# Designing a minibinder against a nuclear transport factor 2 family protein

Our target is a nuclear transport factor 2 family protein from Bacteroidota.

Here is its sequence: MARSRKWVLALALLPFLWVSCTSSMNKNKIKNNQIMEVSQQEKQGILHAIDLYVEGGRKASGRIAAEAFSPTATMSWTEDGKLKSVPIQALFDGFDTWQPMEASYELTTLDVAEDVAIVRIESQFGPSKFADMFTLVKDGDLWKIVSKVYHVKK

And here is our starting binder: DQELKNLLEQVKKLLRIAKNEKAKAVLEFFLPIMRHQFEQFKKESKDKELIKEFEEYYKKAKAAYDKLSQ

The predicted pose of the binder on its target:
Amino acid sequence: MARSRKWVLALALLPFLWVSCTSSMNKNKIKNNQIMEVSQQEKQGILHAIDLYVEGGRKASGRIAAEAFSPTATMSWTEDGKLKSVPIQALFDGFDTWQPMEASYELTTLDVAEDVAIVRIESQFGPSKFADMFTLVKDGDLWKIVSKVYHVKK
Amino acid sequence: DQELKNLLEQVKKLLRIAKNEKAKAVLEFFLPIMRHQFEQFKKESKDKELIKEFEEYYKKAKAAYDKLSQ
């Protein structure tokens, strides 16, 4: 009697658990699709900041690049196994010493969460190729880069 | 050799600002990149005088950076 009731209760609960689990998975899938659509709308704003950075290098203009960054942003890399970091103003001042050159990039990763984002690109400025990573924050209607890290490729 | 001439003009500009304390960050970031670009352009260059001139100015810019880092 107790064994049969346990068996029947166990069988009755399994279908309900499966249906509840399936419904939860479907709701999550719908929610994820909505997040993907919002991410596409924000993607263009995020990539606009990246485009300004690359155009700054192409045109040798710190002023153009500065439109892409928070004034408090930093740029960091490893040199001989040691962390190096400078204020982003160094990039703008350095671009002003350049001559215009060919520049391009390929997006490899973009992830957005509400008003923060990460971007990874492969970039080239003249003969130099870079692996770059950026963090961004939406500042009003504009996305701003707050951190750039990079590696100079061989 | 136009690319190497352009790089030489860039290092001359960096050296002109190198006496300014603000130049430390610029030199720290850009000197390694300029060295890398020089080594790539050097492979294609036949102008030994231009190569030598770049190396002389690069050494001066590096020395100025080292002095700012003291």

Every structure and outcome we discuss is a computed prediction, with no measured affinity behind it.

## 1. A25D

If the binder undergoes A25D, its complex with the target is predicted to form about as readily. Alanine and aspartate, here on helix 2, both touch the target's Val86, and the new charge finds no partner. The starting design remains our running best.

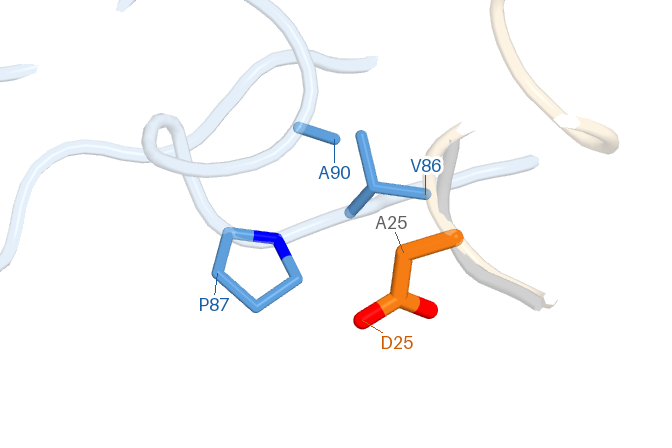
A25D beside target Val86, Pro87 and Ala90, with the old side chain gray, the new one orange and the target's residues blue. In every panel, a dashed line is a polar contact in that particular model; a bond that most other predictions lack is treated as absent in the text.

## 2. H36Y

Our prediction for H36Y is that it makes the design bind worse. On helix 2, histidine rests against target Val152 and hydrogen-bonds to the backbone of Lys153. Tyrosine keeps both interactions and also reaches Lys154, so the contacts don't explain the setback. We keep histidine.

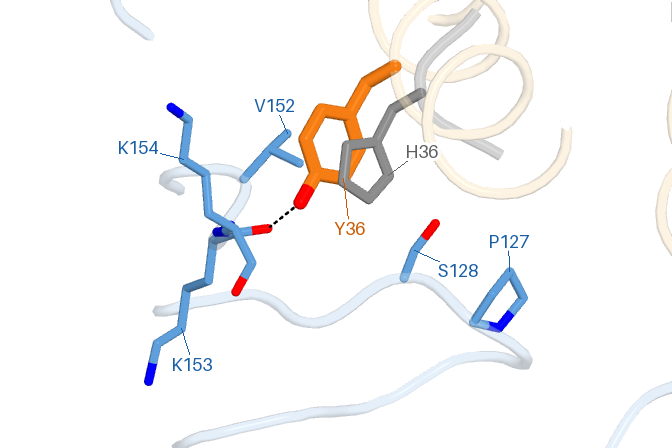
H36Y near target Val152, Lys153 and Lys154.

## 3. K13N

The likely effect of K13N is that modelled binding gets neither stronger nor weaker. Like lysine, asparagine at this helix 1 position leans on target Thr97. It adds a hydrogen bond to that residue's backbone, perhaps merely replacing one to water. Lysine stays.

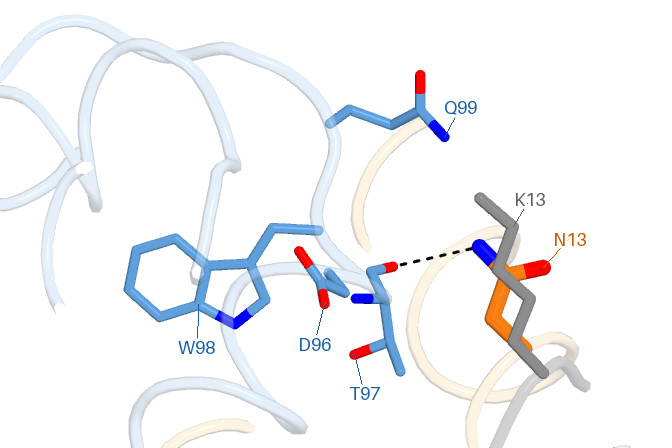
K13N alongside target Asp96, Thr97 and Trp98.

## 4. E28L

If E28L is tested, it should come out level with the running best. Glutamate, on helix 2, lies against target Trp77 and Val86 and forms a salt bridge with Lys84. Leucine gives up the bridge but keeps both nonpolar neighbours, which may suit it well enough to compensate. We stay with glutamate.

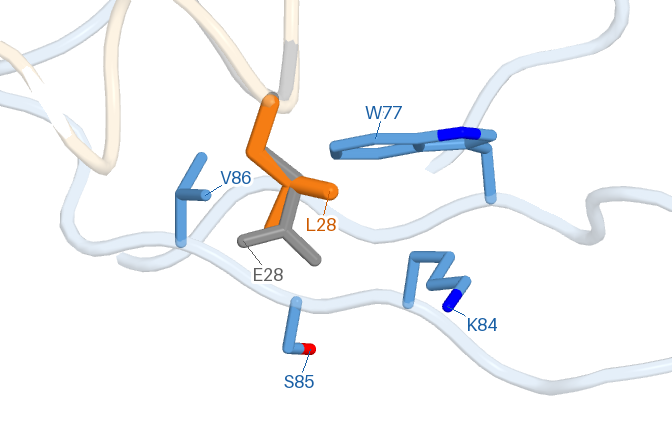
E28L with target Trp77, Lys84 and Val86.

## 5. K13L

With K13L, we expect the complex to form less readily, so lysine remains. Leucine only grazes target Thr97, whereas lysine and asparagine both sit against it. Holding that contact may be what matters here.

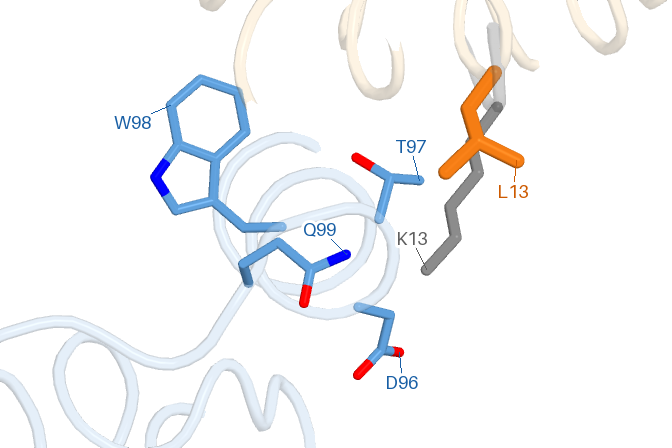
K13L near target Thr97, Trp98 and Gln99.

## 6. Q37M

Q37M is predicted to make the design bind the target better. Glutamine, on helix 2, touches only target Pro127. Methionine keeps that contact and reaches Trp98, Met101, Phe125 and Ser128, while the binder's Ile33 picks up target Tyr150. A flexible, hydrophobic side chain plausibly fits this largely nonpolar patch better than an amide, which is costly to take out of water. This mutant becomes the running best.

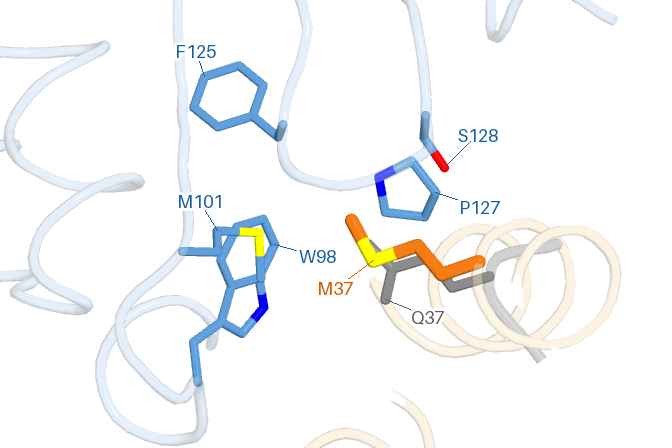
Q37M among target Trp98, Met101, Phe125, Pro127 and Ser128.

## 7. Y65F

The expected effect of Y65F is binding of much the same strength. Tyrosine, over on helix 3, just brushes target Lys84, and phenylalanine has no lasting contact with the target. The hydroxyl seems to contribute little, and we leave the change behind.

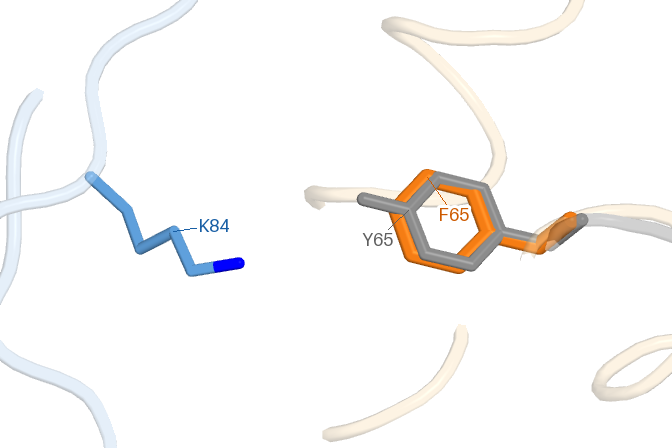
Y65F and target Lys84.

## 8. H36N

Put to the test, H36N should roughly match the running best. By now, histidine also touches and hydrogen-bonds to target Ser128. Asparagine preserves that bond, the bond to the Lys153 backbone and the contact with Val152. A small amide can apparently do the ring's job, though we carry histidine forward.

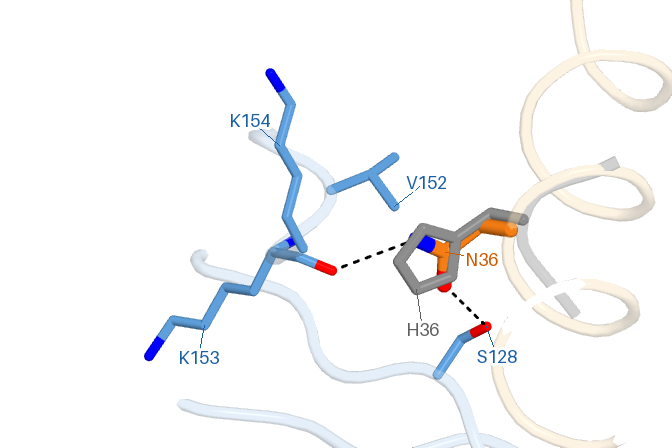
H36N beside target Ser128, Val152 and Lys153.

## 9. E28N

If the binder takes on E28N, the complex is predicted to form far less readily. Asparagine still meets target Trp77 and Val86, but the salt bridge to Lys84 becomes a hydrogen bond. Remember that leucine loses that bridge harmlessly in the starting design, so charge alone is an incomplete explanation. Perhaps short, polar asparagine supplies neither glutamate's charge nor leucine's greasy surface. Glutamate stays.

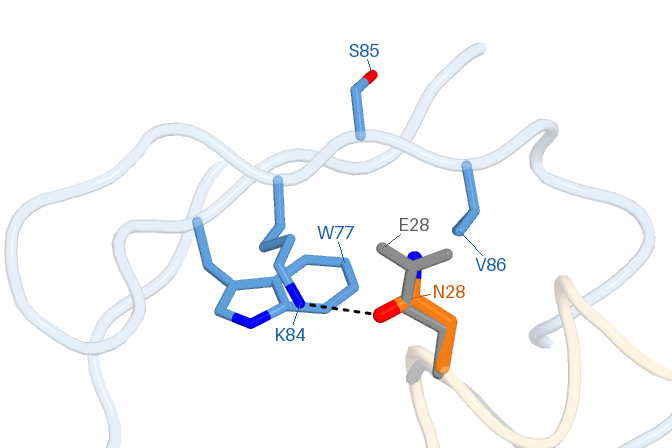
E28N next to target Trp77, Lys84 and Val86.

## 10. E28I

The computed verdict on E28I is that the design binds far worse. This mutant cannot be placed reliably on the target, so we have no contacts to interpret. Isoleucine branches closer to the backbone than leucine and is less comfortable in a helix, but that explanation is only a guess. We drop the change.

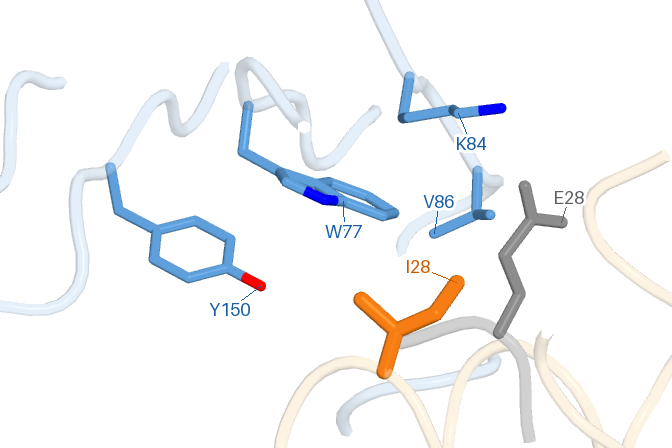
E28I with target Trp77, Lys84, Val86 and Tyr150.

## 11. Q10T

The likely effect of Q10T is stronger predicted binding. Glutamine, on helix 1, sits against target Thr97 and Trp98. Threonine keeps both and adds a hydrogen bond to the Thr97 backbone. Asparagine at binder position 13 gains nothing from a similar bond, so placement may matter, along with how little flexibility threonine has to give up. Our running best is now Q10T/Q37M.

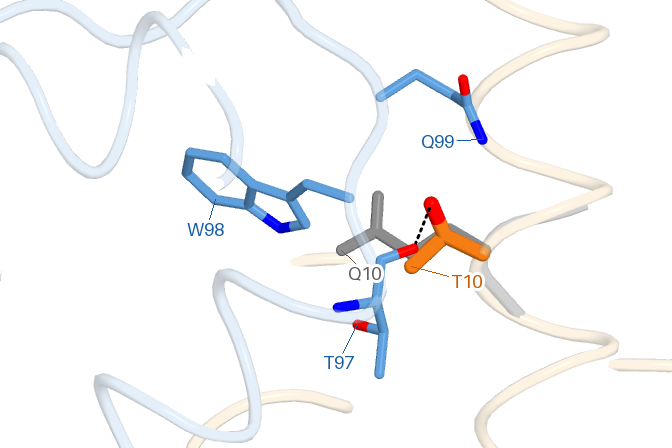
Q10T alongside target Thr97, Trp98 and Gln99.

## 12. F29Y

If we test F29Y, it should finish about even with the running best. Either ring extends from helix 2 to nestle among target Met75, Trp77, Leu91 and Tyr150. Tyrosine adds a hydrogen bond to Lys148, and the binder's Phe30 gains contact with target Leu91 and Phe95. With no net benefit, the ring itself probably does the work. We keep phenylalanine.

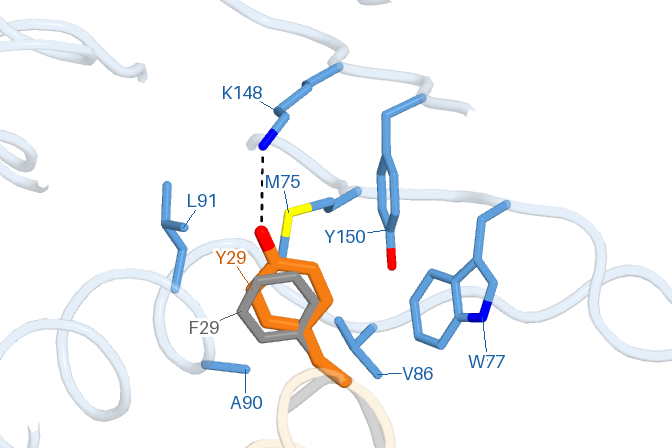
F29Y among target Met75, Trp77, Leu91, Lys148 and Tyr150.

## 13. A25F

After A25F, the complex is expected to form about as readily as before. Phenylalanine extends alanine's contact with target Val86 to Pro87. There seems to be room for bulk here but no reward for it, so alanine stays.

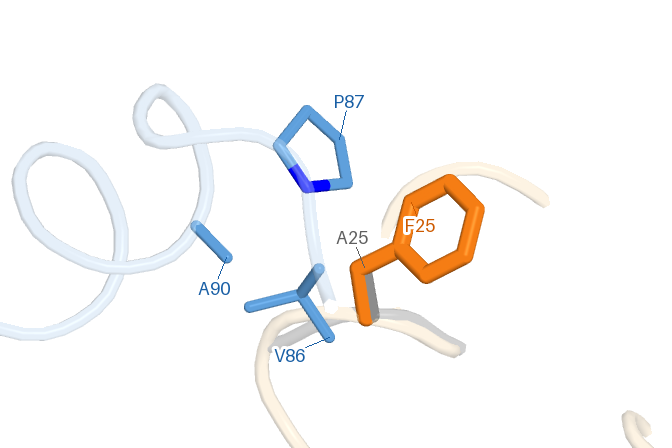
A25F near target Val86, Pro87 and Ala90.

## 14. E28K

E28K makes the design bind far worse, according to the prediction. Lysine keeps target Trp77 but leaves Lys84 for Tyr150 and Val152, and the whole binder shifts. New contacts appear, including binder Leu7 with target Trp98, but binder Thr10 loses its hold on target Thr97, and binder Asn6 leaves target Gln99. Repulsion between the new lysine and Lys84 is a plausible cause. We keep glutamate.

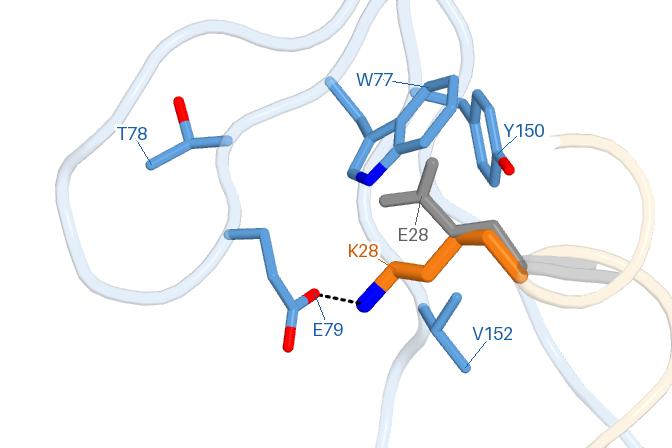
E28K, with the old binder laid onto the new pose, near target Trp77, Tyr150 and Val152.

## 15. F30M

The predicted effect of F30M is that binding gets stronger. Phenylalanine, on helix 2, touches target Gly94 and Trp98, while methionine touches only Gly94. The binder's Val26, Phe29 and Ile33 also lose contact with target Ala90, Trp77 and Tyr150, respectively. These losses don't explain the gain, although a flexible chain may settle more easily against the target's helix. The running best becomes Q10T/F30M/Q37M.

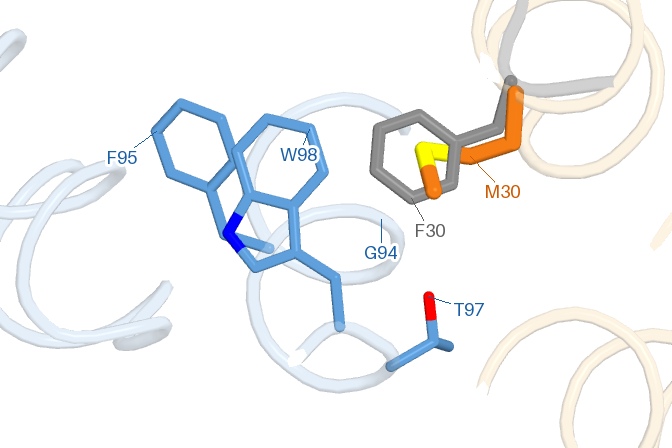
F30M beside target Gly94, Phe95 and Trp98.

## 16. N20D

In a test, N20D should come out level with the running best. Neither asparagine nor aspartate in this binder loop makes sustained contact with the target, which fits the outcome. We retain asparagine.

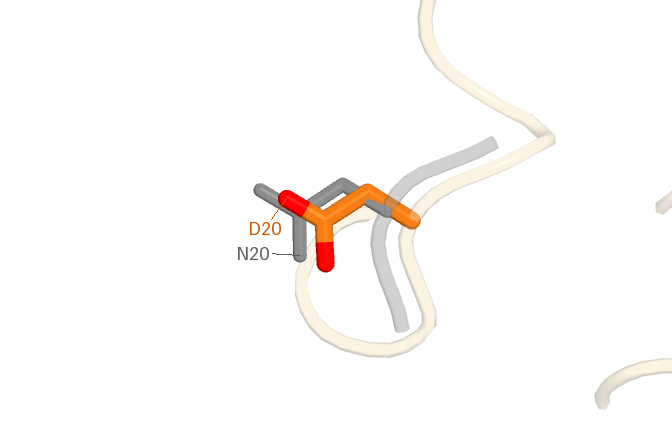
N20D, with no target residue close enough to draw.

## 17. M37R

If the binder undergoes M37R, we predict that the complex forms less readily. Arginine keeps target Met101 and hydrogen-bonds to Ser128 and the Phe125 backbone, but loses Trp98 and Pro127. Nearby, binder Met34 parts from target Trp98, and binder His36 from target Ser128. As with glutamine, a polar side chain seems a poor substitute for hydrophobic packing here. Methionine stays.

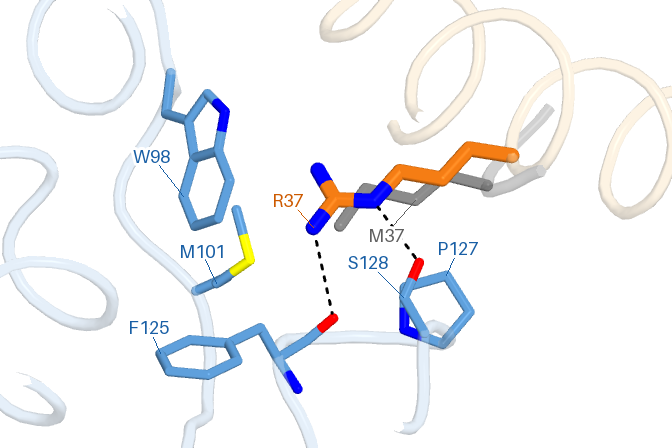
M37R among target Trp98, Met101, Phe125, Pro127 and Ser128.

## 18. K60Q

K60Q is computed to make the design bind much as before. Neither lysine nor glutamine at this helix 3 position steadily engages the target, so the charge appears dispensable. The running best is unchanged.

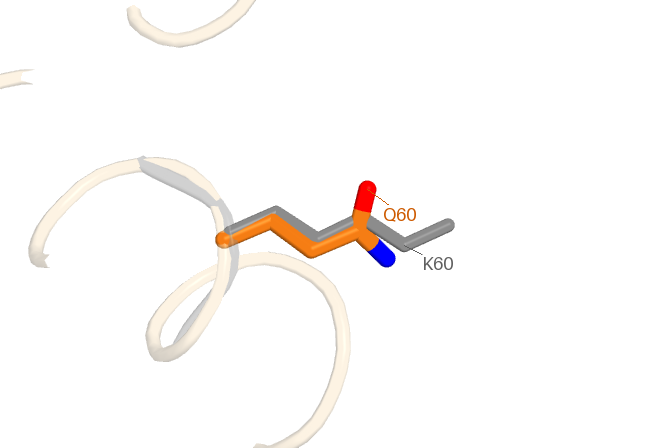
K60Q, with no target residue near enough to show.

## 19. A25D

The expected effect of A25D, now made in the triple mutant, is again neither stronger nor weaker binding. Aspartate touches target Pro87 as well as alanine's partner Val86, but as with phenylalanine, the extra reach brings no advantage. We keep alanine.

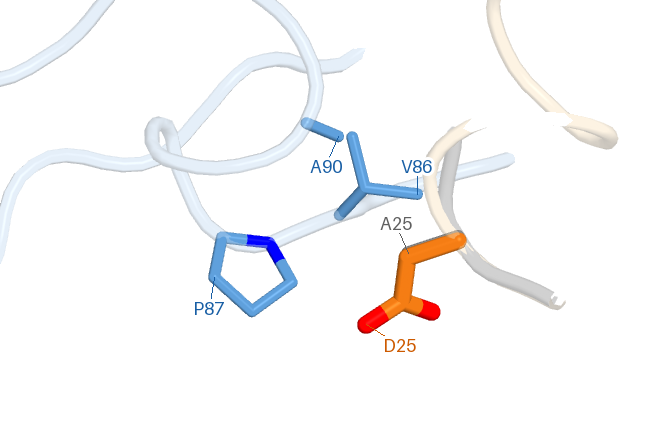
A25D next to target Val86, Pro87 and Ala90.

## What this target wants from a binder

Our best design overall is Q10T/F30M/Q37M. It is predicted to bind far better than the starting design, and its interface is modelled with confidence.

Here is its sequence: DQELKNLLETVKKLLRIAKNEKAKAVLEFMLPIMRHMFEQFKKESKDKELIKEFEEYYKKAKAAYDKLSQ

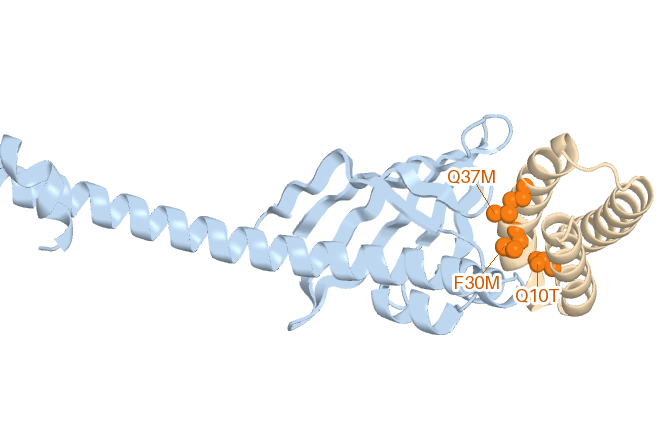
The whole final complex, with the target pale blue, the binder pale orange and the side chains changed by Q10T/F30M/Q37M as orange spheres.

So what should you take away? The predictions favor a hydrophobic face on the binder's helix 2. That means methionine at 37 for the target patch around Trp98, Met101, Phe125 and Pro127, and methionine over phenylalanine at 30, against target Gly94. At 29, phenylalanine and tyrosine serve equally among target Met75, Leu91 and Tyr150.

Around that face, they favor well-placed polar groups: threonine at 10 for the backbone of target Thr97, and histidine or asparagine at 36 for target Ser128 and the Lys153 backbone. At 28, glutamate pairs with target Lys84 while lying against Trp77, and leucine is the only tolerated replacement among those tried.

Above all, the predictions argue against asparagine, isoleucine or lysine at binder position 28. They also disfavor glutamine or arginine at 37, tyrosine at 36 and leucine at 13, while the changes tried at 20, 25, 60 and 65 make little difference. And an added contact or hydrogen bond does not, by itself, promise better predicted binding to this target.